Client: Which surface of the target, a DUF3572 domain-containing protein from Hyphomicrobiales, does this antibody Fv cover?

Target: MRGKTTVLTVEGAEKIAISALIYVAGDDELCQRFLSLTGMTPQTLRTAAADPGFLSAVLDFVAAHEPTLTAFASHAGIQPGEVDSARHTLGGGNWERETA

Starting design: VH: DVQLQESGPSLVKPSQTLSLTCSVTGDSNFMSFWSWIRKFPGNRLEYMGYVLFTGITYYNPSLKSRISITRDTSKNQYYLDLNSVTTEDTATYYCANPGRGYWGQGTLVTVSA VL: DIVLTQSPATLSVTPGNSVSLSCRASQSVGRSLHWYQQKSHESPRLLIKYASTRLSGIPSRFRGRGRGTRFRLSINSVETEDFGMYFCQQIHLGRLTFGGGTKLEIK

Predicted starting complex, target first:
Amino acid sequence: MRGKTTVLTVEGAEKIAISALIYVAGDDELCQRFLSLTGMTPQTLRTAAADPGFLSAVLDFVAAHEPTLTAFASHAGIQPGEVDSARHTLGGGNWERETA
Amino acid sequence: DVQLQESGPSLVKPSQTLSLTCSVTGDSNFMSFWSWIRKFPGNRLEYMGYVLFTGITYYNPSLKSRISITRDTSKNQYYLDLNSVTTEDTATYYCANPGRGYWGQGTLVTVSA
Amino acid sequence: DIVLTQSPATLSVTPGNSVSLSCRASQSVGRSLHWYQQKSHESPRLLIKYASTRLSGIPSRFRGRGRGTRFRLSINSVETEDFGMYFCQQIHLGRLTFGGGTKLEIK
Repeated sequence: MRGKTTVLTVEGAEKIAISALIYVAGDDELCQRFLSLTGMTPQTLRTAAADPGFLSAVLDFVAAHEPTLTAFASHAGIQPGEVDSARHTLGGGNWERETA
Repeated sequence: DVQLQESGPSLVKPSQTLSLTCSVTGDSNFMSFWSWIRKFPGNRLEYMGYVLFTGITYYNPSLKSRISITRDTSKNQYYLDLNSVTTEDTATYYCANPGRGYWGQGTLVTVSA
Repeated sequence: DIVLTQSPATLSVTPGNSVSLSCRASQSVGRSLHWYQQKSHESPRLLIKYASTRLSGIPSRFRGRGRGTRFRLSINSVETEDFGMYFCQQIHLGRLTFGGGTKLEIK
């Protein structure tokens, strides 16, 4: 479907990412899994949280596990593809492998 | 054991700034965020806002010009400032993480001349 | 802003009977809708998160359902400890609001 893509504004993408952060932070098991997979400690989390890419990293975590992605999208009332669009918008473009 | 305790004045004069502190102990979730919520006489609840550990804030639009929520992560303390109060701001103020089911006991603040 | 309308405002019930409380959102919130109980002189207590998930320690007589704009909280066989205020609260896309509440009182 050329000419119409699911491209979110930065503000819209940030809202989805903040919702994902609230979802993860509100569940002790998800939070522990996020920290374990990223290897973050309290000290590194504070530094990472100041990074513009942090919200995209939260979306990466949610999207990397299909049951988590499906549950989050259902809770948020959005499609799983909108999570991917938000990741793309916050990650600064096409981060996936190029086919060029 | 996560425990939250609100502290601050119980009486504030109109036009002054209401300042409250939430002290959080026993939480091992480094990504926790804390909200301010108030209950008016007549049992209506209002979500005032939150601050994430990242520093991202949300403020209820009805309060946006008057509210500031800040944090000191080294003390695990979270602060509410509400400017230019009127008697309509008389309420019980709670700090909470509602989605995790944690609430302080609440502190009644009366705004009166 | 998303407005949550709760009905009825007051619900009188005899202990042992069942009730259903309504919450309607002005626009879809998906399943990002929580239910709270608040008894006199107590802090609010989260009962149900994300429309239907009971928190640990919440009796099974409390059940939530719904999605989009229409949500209900059911209480089967109401006990005397259940009387108080019930609030719905949405957290759609990082924005949080409460409904006006339903008072559950003894008939």

Consultant: A mostly helical face, with hydrophobic I18, L21, I22, F34, L45 and F54 bordered by K15, D28 and H75. Numbering is sequential along each chain. Every structure and effect described here comes from computational prediction of the interface, not from measurement.

Client: The first candidate is heavy-chain I56R+R100F with light-chain L93Y. I56 contacts the target's I18 and L55, R100 touches G26 and salt-bridges D28, and L93 meets I16.

Consultant: It is predicted to bind far more weakly, with no reliable pose. Putting charge against hydrophobic residues and removing a salt bridge are both plausible costs.

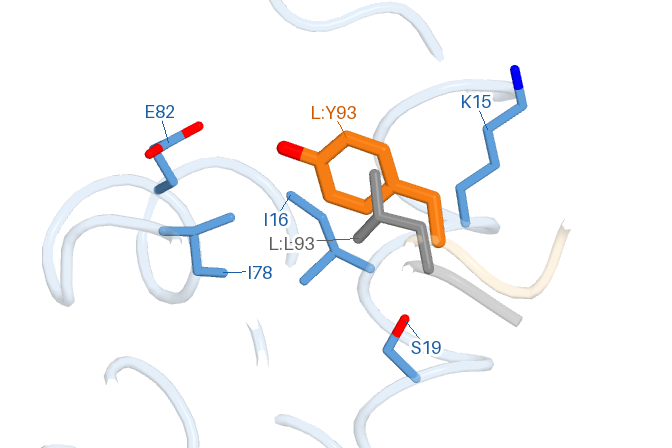
Light-chain L93Y near K15 and I16, with old side chain gray, new orange and target residues blue. Dashes in these pictures mark polar contacts in a single prediction; a bond that most other predictions lack is treated as absent in the text.

Client: What about heavy-chain F30L with light-chain Y50G? F30 rests on P42, and Y50 on Y23 and H75.

Consultant: Predicted binding is about unchanged, so the starting design stays. L30 reaches P42 and L45, while G50 makes no lasting contact. Either the tyrosine is dispensable or the changes offset.

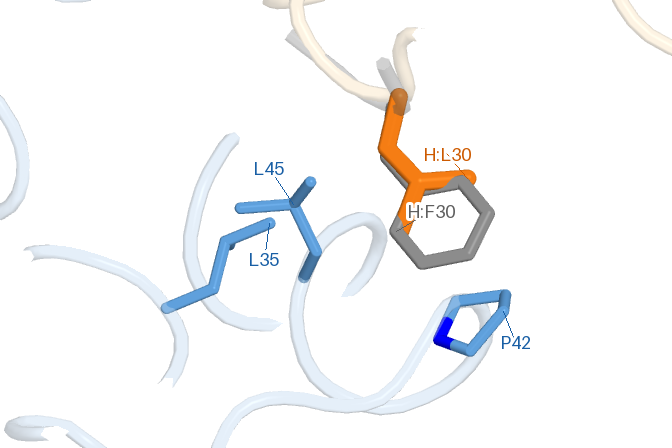
Heavy-chain F30L near L35, P42 and L45.

Client: And heavy-chain F53E with light-chain V29I? F53 lies against L21, L45, A49 and F54; V29 grazes H75 and A76.

Consultant: This is predicted to strengthen binding and becomes the current lead. E53 lies against R46, whose positive charge probably suits it, while I29 stays peripheral. Heavy-chain N76 and R100 also gain hydrogen bonds to R46 and the A25 backbone, respectively.

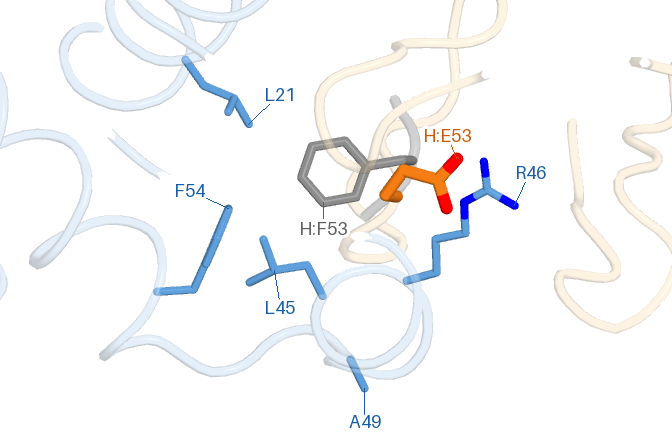
Heavy-chain F53E near L45, R46 and F54.

Client: From that lead, heavy-chain E53D with light-chain Y50M? E53 contacts R46, and Y50 contacts Y23 and H75.

Consultant: The pair is predicted to weaken binding. D53 hardly reaches R46, and M50 keeps only H75. Aspartate may be too short, though neither mutation is isolated.

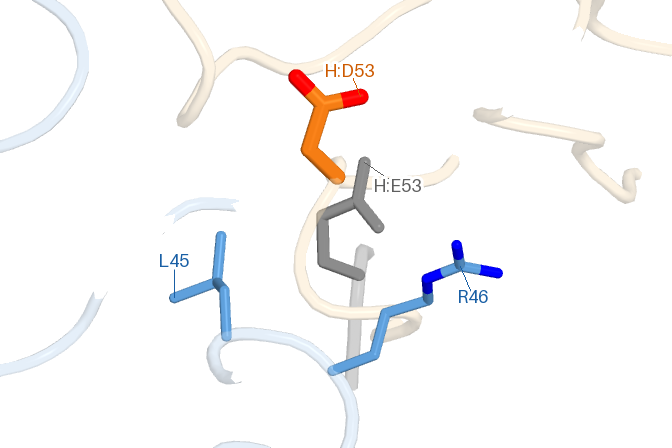
Heavy-chain E53D beside L45 and R46.

Client: Light-chain S32L+L93Y? S32 hydrogen-bonds to the H75 backbone, and L93 touches I16.

Consultant: Predicted binding falls sharply, and no dependable pose emerges. Leucine lacks serine's hydroxyl, and tyrosine may crowd I16.

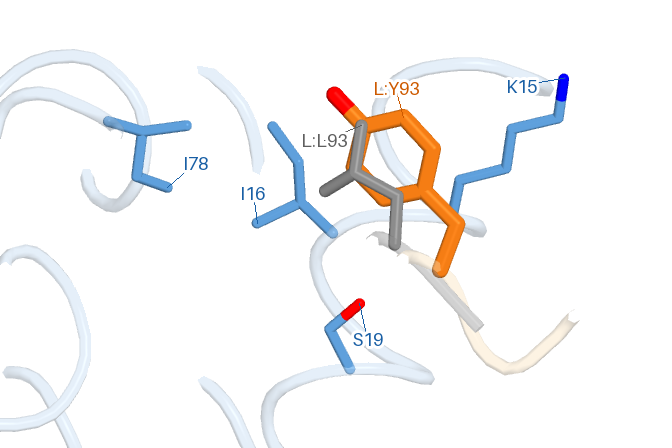
Light-chain L93Y near K15, I16 and S19.

Client: Light-chain S32K+H92Y+R95Y? S32 and H92 hydrogen-bond to the backbones of H75 and A76, and R95 sits against the similarly charged K15.

Consultant: This candidate is predicted to bind much more weakly, its placement uncertain. Any relief of repulsion at K15 may be outweighed by larger side chains disturbing those bonds.

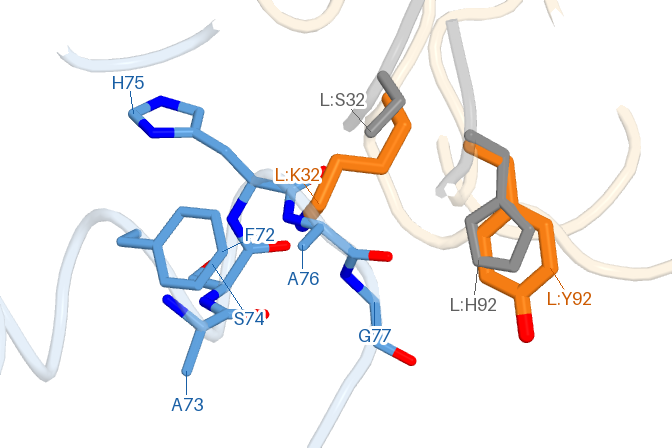
Light-chain S32K+H92Y near H75 and A76, overlaid on the lead's pose.

Client: Heavy-chain S28T with light-chain I29L+Y50R? S28 hydrogen-bonds to R46, I29 brushes H75 through G77, and Y50 lies on Y23 and H75.

Consultant: Together they are predicted to weaken binding greatly. With no trustworthy pose, contacts cannot explain why.

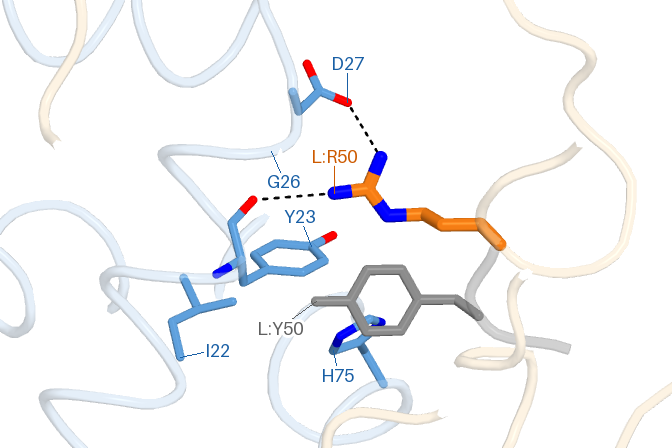
Light-chain Y50R near Y23, D27 and H75.

Client: Heavy-chain L52I with light-chain K49I? L52 touches I18, and framework K49 hydrogen-bonds to the G26 backbone.

Consultant: Much weaker binding is predicted, without a settled pose. Isoleucine cannot supply lysine's hydrogen bond, and its branching may fit position 52 poorly.

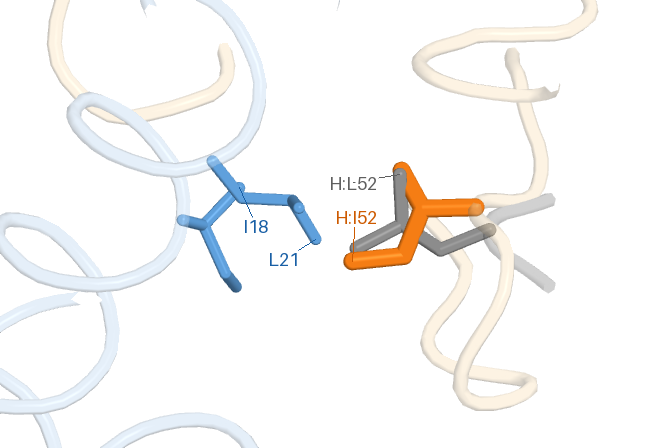
Heavy-chain L52I near I18 and L21, overlaid on the lead's pose.

Client: Heavy-chain S28R+T54A+R100K? S28 bonds to R46, T54 skims A49, A50 and F54, and R100 engages the A25 backbone and D28.

Consultant: Predicted binding holds roughly level, and the current lead stays. K100 preserves both interactions, suggesting either positive side chain serves. R28 loses R46, perhaps offset by A54 touching F54 and forming a backbone hydrogen bond with A49.

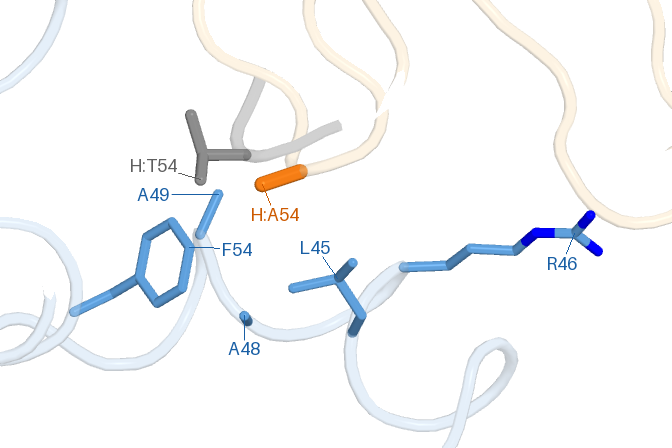
Heavy-chain T54A near A49 and F54.

Client: Heavy-chain S28P with light-chain Y50M? The serine bonds to R46; the tyrosine covers Y23 and H75.

Consultant: They are predicted to weaken binding severely, leaving the pose unresolved. Since arginine at 28 also gives up that bond, proline's backbone constraint is a likelier problem, possibly alongside M50.

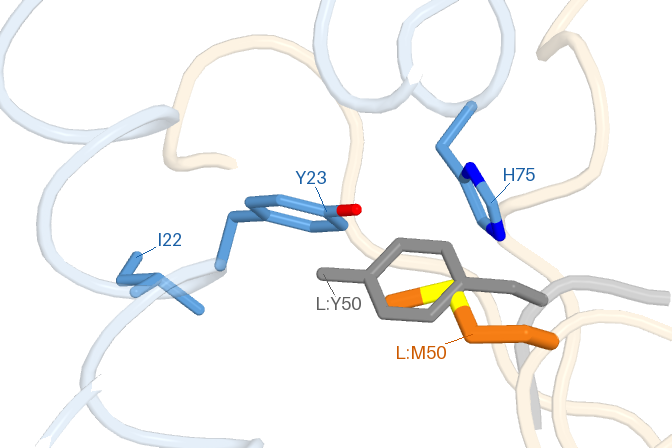
Light-chain Y50M near I22, Y23 and H75.

Client: Heavy-chain L52Y+I56Y with light-chain L93I? L52 contacts I18, I56 now only brushes I18 and L55, and L93 meets I16.

Consultant: This is predicted to bind far more weakly, with no convincing pose. Two tyrosines may bring too much bulk or polarity to the hydrophobic patch.

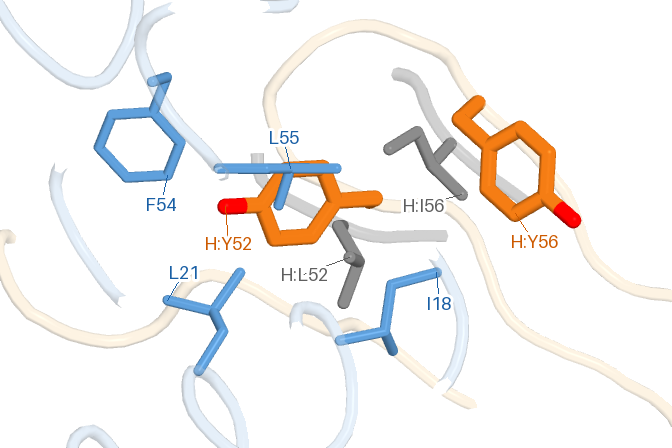
Heavy-chain L52Y+I56Y near I18, L21, F54 and L55, overlaid on the lead's pose.

Client: Light-chain S32R+Y50I+R95H? S32 holds the H75 backbone, Y50 touches Y23 and H75, and R95 adjoins K15.

Consultant: Predicted binding drops steeply, and the pose is unreliable. Every larger replacement for S32 accompanies such a drop, hinting at limited room, though always with other mutations.

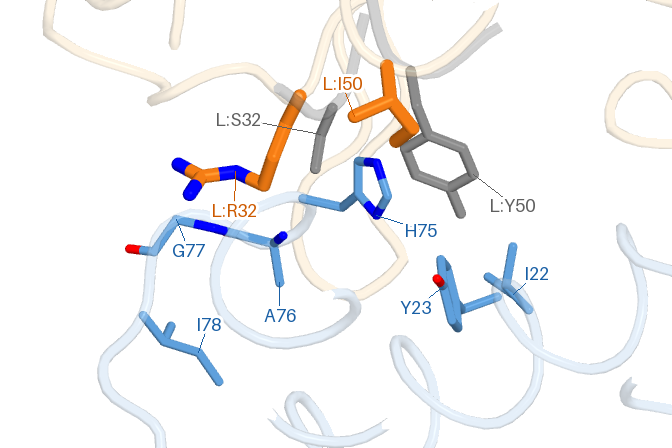
Light-chain S32R+Y50I near Y23 and H75, overlaid on the lead's pose.

Client: Heavy-chain F30W+L52R? In the current lead, F30 contacts C31 and L35, and L52 contacts I18.

Consultant: The candidate is predicted to bind much more weakly and has no clear pose. Arginine may bury a charge among hydrophobic residues, and tryptophan may be oversized.

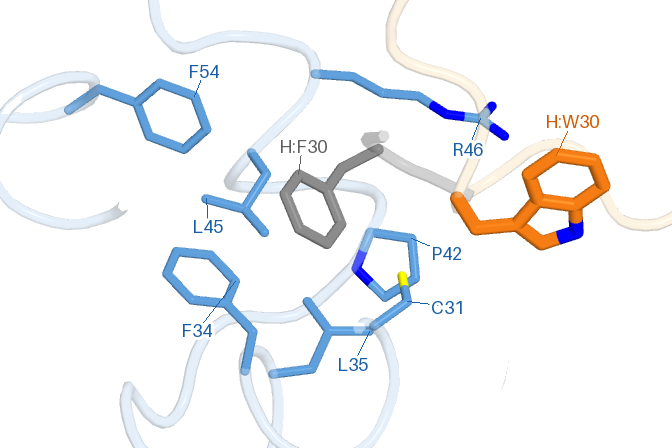
Heavy-chain F30W near C31, L35 and P42, overlaid on the lead's pose.

Client: Heavy-chain F30I+M31F+L52F? F30 touches C31 and L35, M31 touches V24 and C31, and L52 touches I18.

Consultant: This is predicted to bind more tightly and becomes the current lead. F31 nestles among L21, V24, A25, C31, F34, L35 and L45. I30 meets P42 and L45, and F52 meets L21 and F54. Fuller hydrophobic packing probably explains the gain, though the three share the credit.

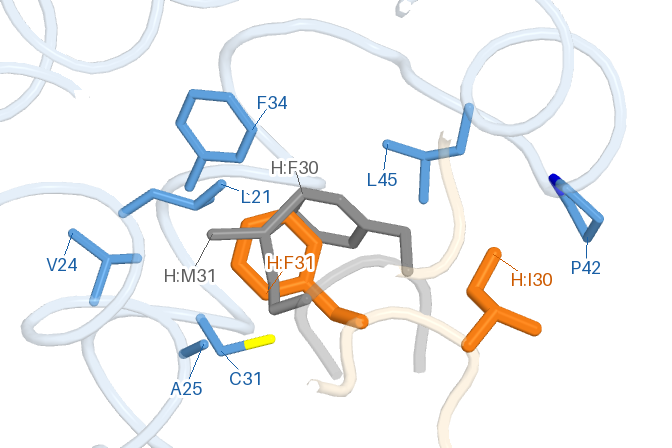
Heavy-chain F30I+M31F near L21, F34, P42 and L45.

Client: On that lead, light-chain L93R+G94T? L93 lies against K15 and I16, while G94 grazes K15, I18, S19 and I22.

Consultant: These are predicted to weaken binding. R93 salt-bridges E82 and T94 touches I18, which apparently does not repay the packing lost on K15 and I16.

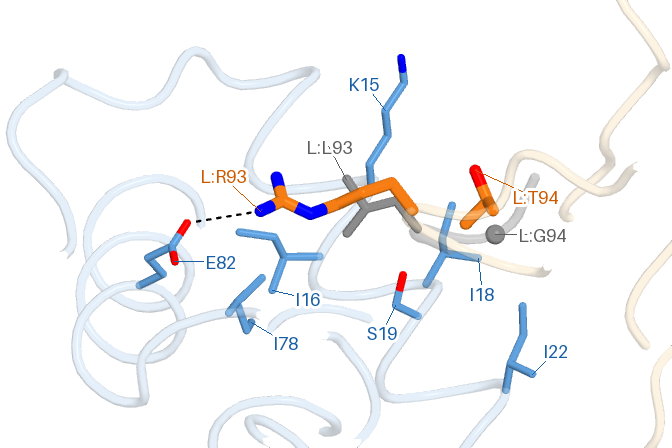
Light-chain L93R+G94T near K15, I16, I18 and E82.

Client: Light-chain I29R+G94V? I29 brushes H75 and A76, and G94 skims the helix from K15 to I22.

Consultant: Far weaker binding is predicted. V94 contacts K15 and I18, R29 remains peripheral, and light-chain H92 loses its bond to A76. Glycine's small size or flexibility may help this loop sit properly.

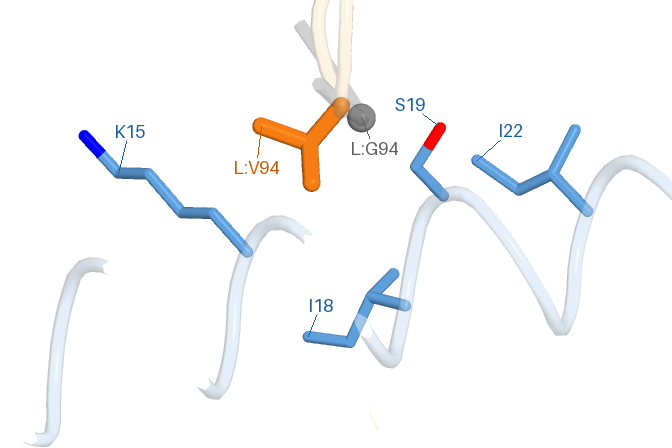
Light-chain G94V near K15, I18, S19 and I22.

Client: Light-chain L93M+L96M? L93 contacts K15 and I16; L96 scarcely reaches I22.

Consultant: The pair is predicted to strengthen binding and takes the lead. M93 keeps both contacts, and M96 packs against I22, plausibly through methionine's longer, flexible reach.

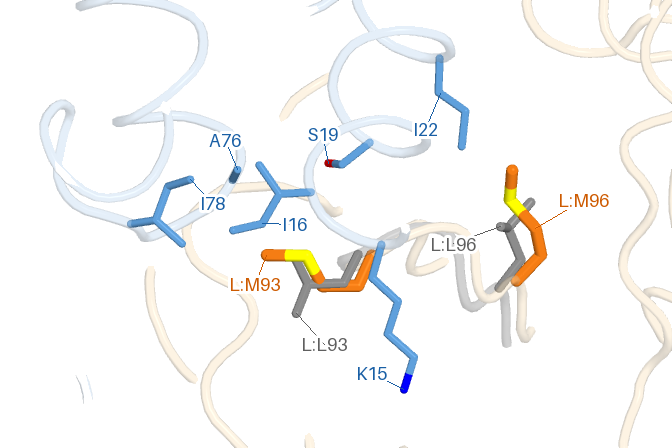
Light-chain L93M+L96M near K15, I16 and I22.

Client: Which design is best overall?

Consultant: That one, carrying heavy-chain F30I+M31F+L52F+F53E and light-chain V29I+L93M+L96M. It is predicted to bind far more tightly than the start, with a confidently modelled interface.

Final design: VH: DVQLQESGPSLVKPSQTLSLTCSVTGDSNIFSFWSWIRKFPGNRLEYMGYVFETGITYYNPSLKSRISITRDTSKNQYYLDLNSVTTEDTATYYCANPGRGYWGQGTLVTVSA VL: DIVLTQSPATLSVTPGNSVSLSCRASQSIGRSLHWYQQKSHESPRLLIKYASTRLSGIPSRFRGRGRGTRFRLSINSVETEDFGMYFCQQIHMGRMTFGGGTKLEIK

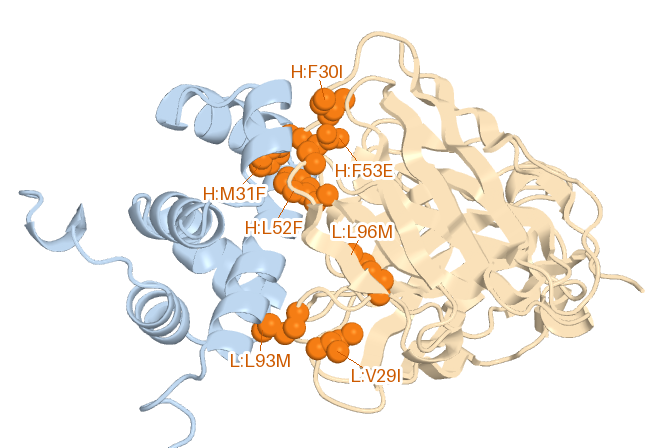
The final complex, target pale blue and binder pale orange, with mutated side chains as orange spheres.

Client: So what does this target want from a binder?

Consultant: The predictions favor a hydrophobic center with matched charges around it. Heavy-chain F31, F33 and F52 cover the patch around the target's L21, flanked by I30 and I56. Heavy-chain E53 salt-bridges R46 in the final design, and a positive residue at 100 pairs with D28. Light-chain M93 and M96 pack on I16 and I22, while small S32 and framework K49 hydrogen-bond to the target's backbone.

They disfavor charge or tyrosine at heavy-chain 52 and 56, larger residues at light-chain 32 and 94, and tyrosine or arginine at light-chain 93. Because every candidate combines mutations, each single-position preference remains an inference.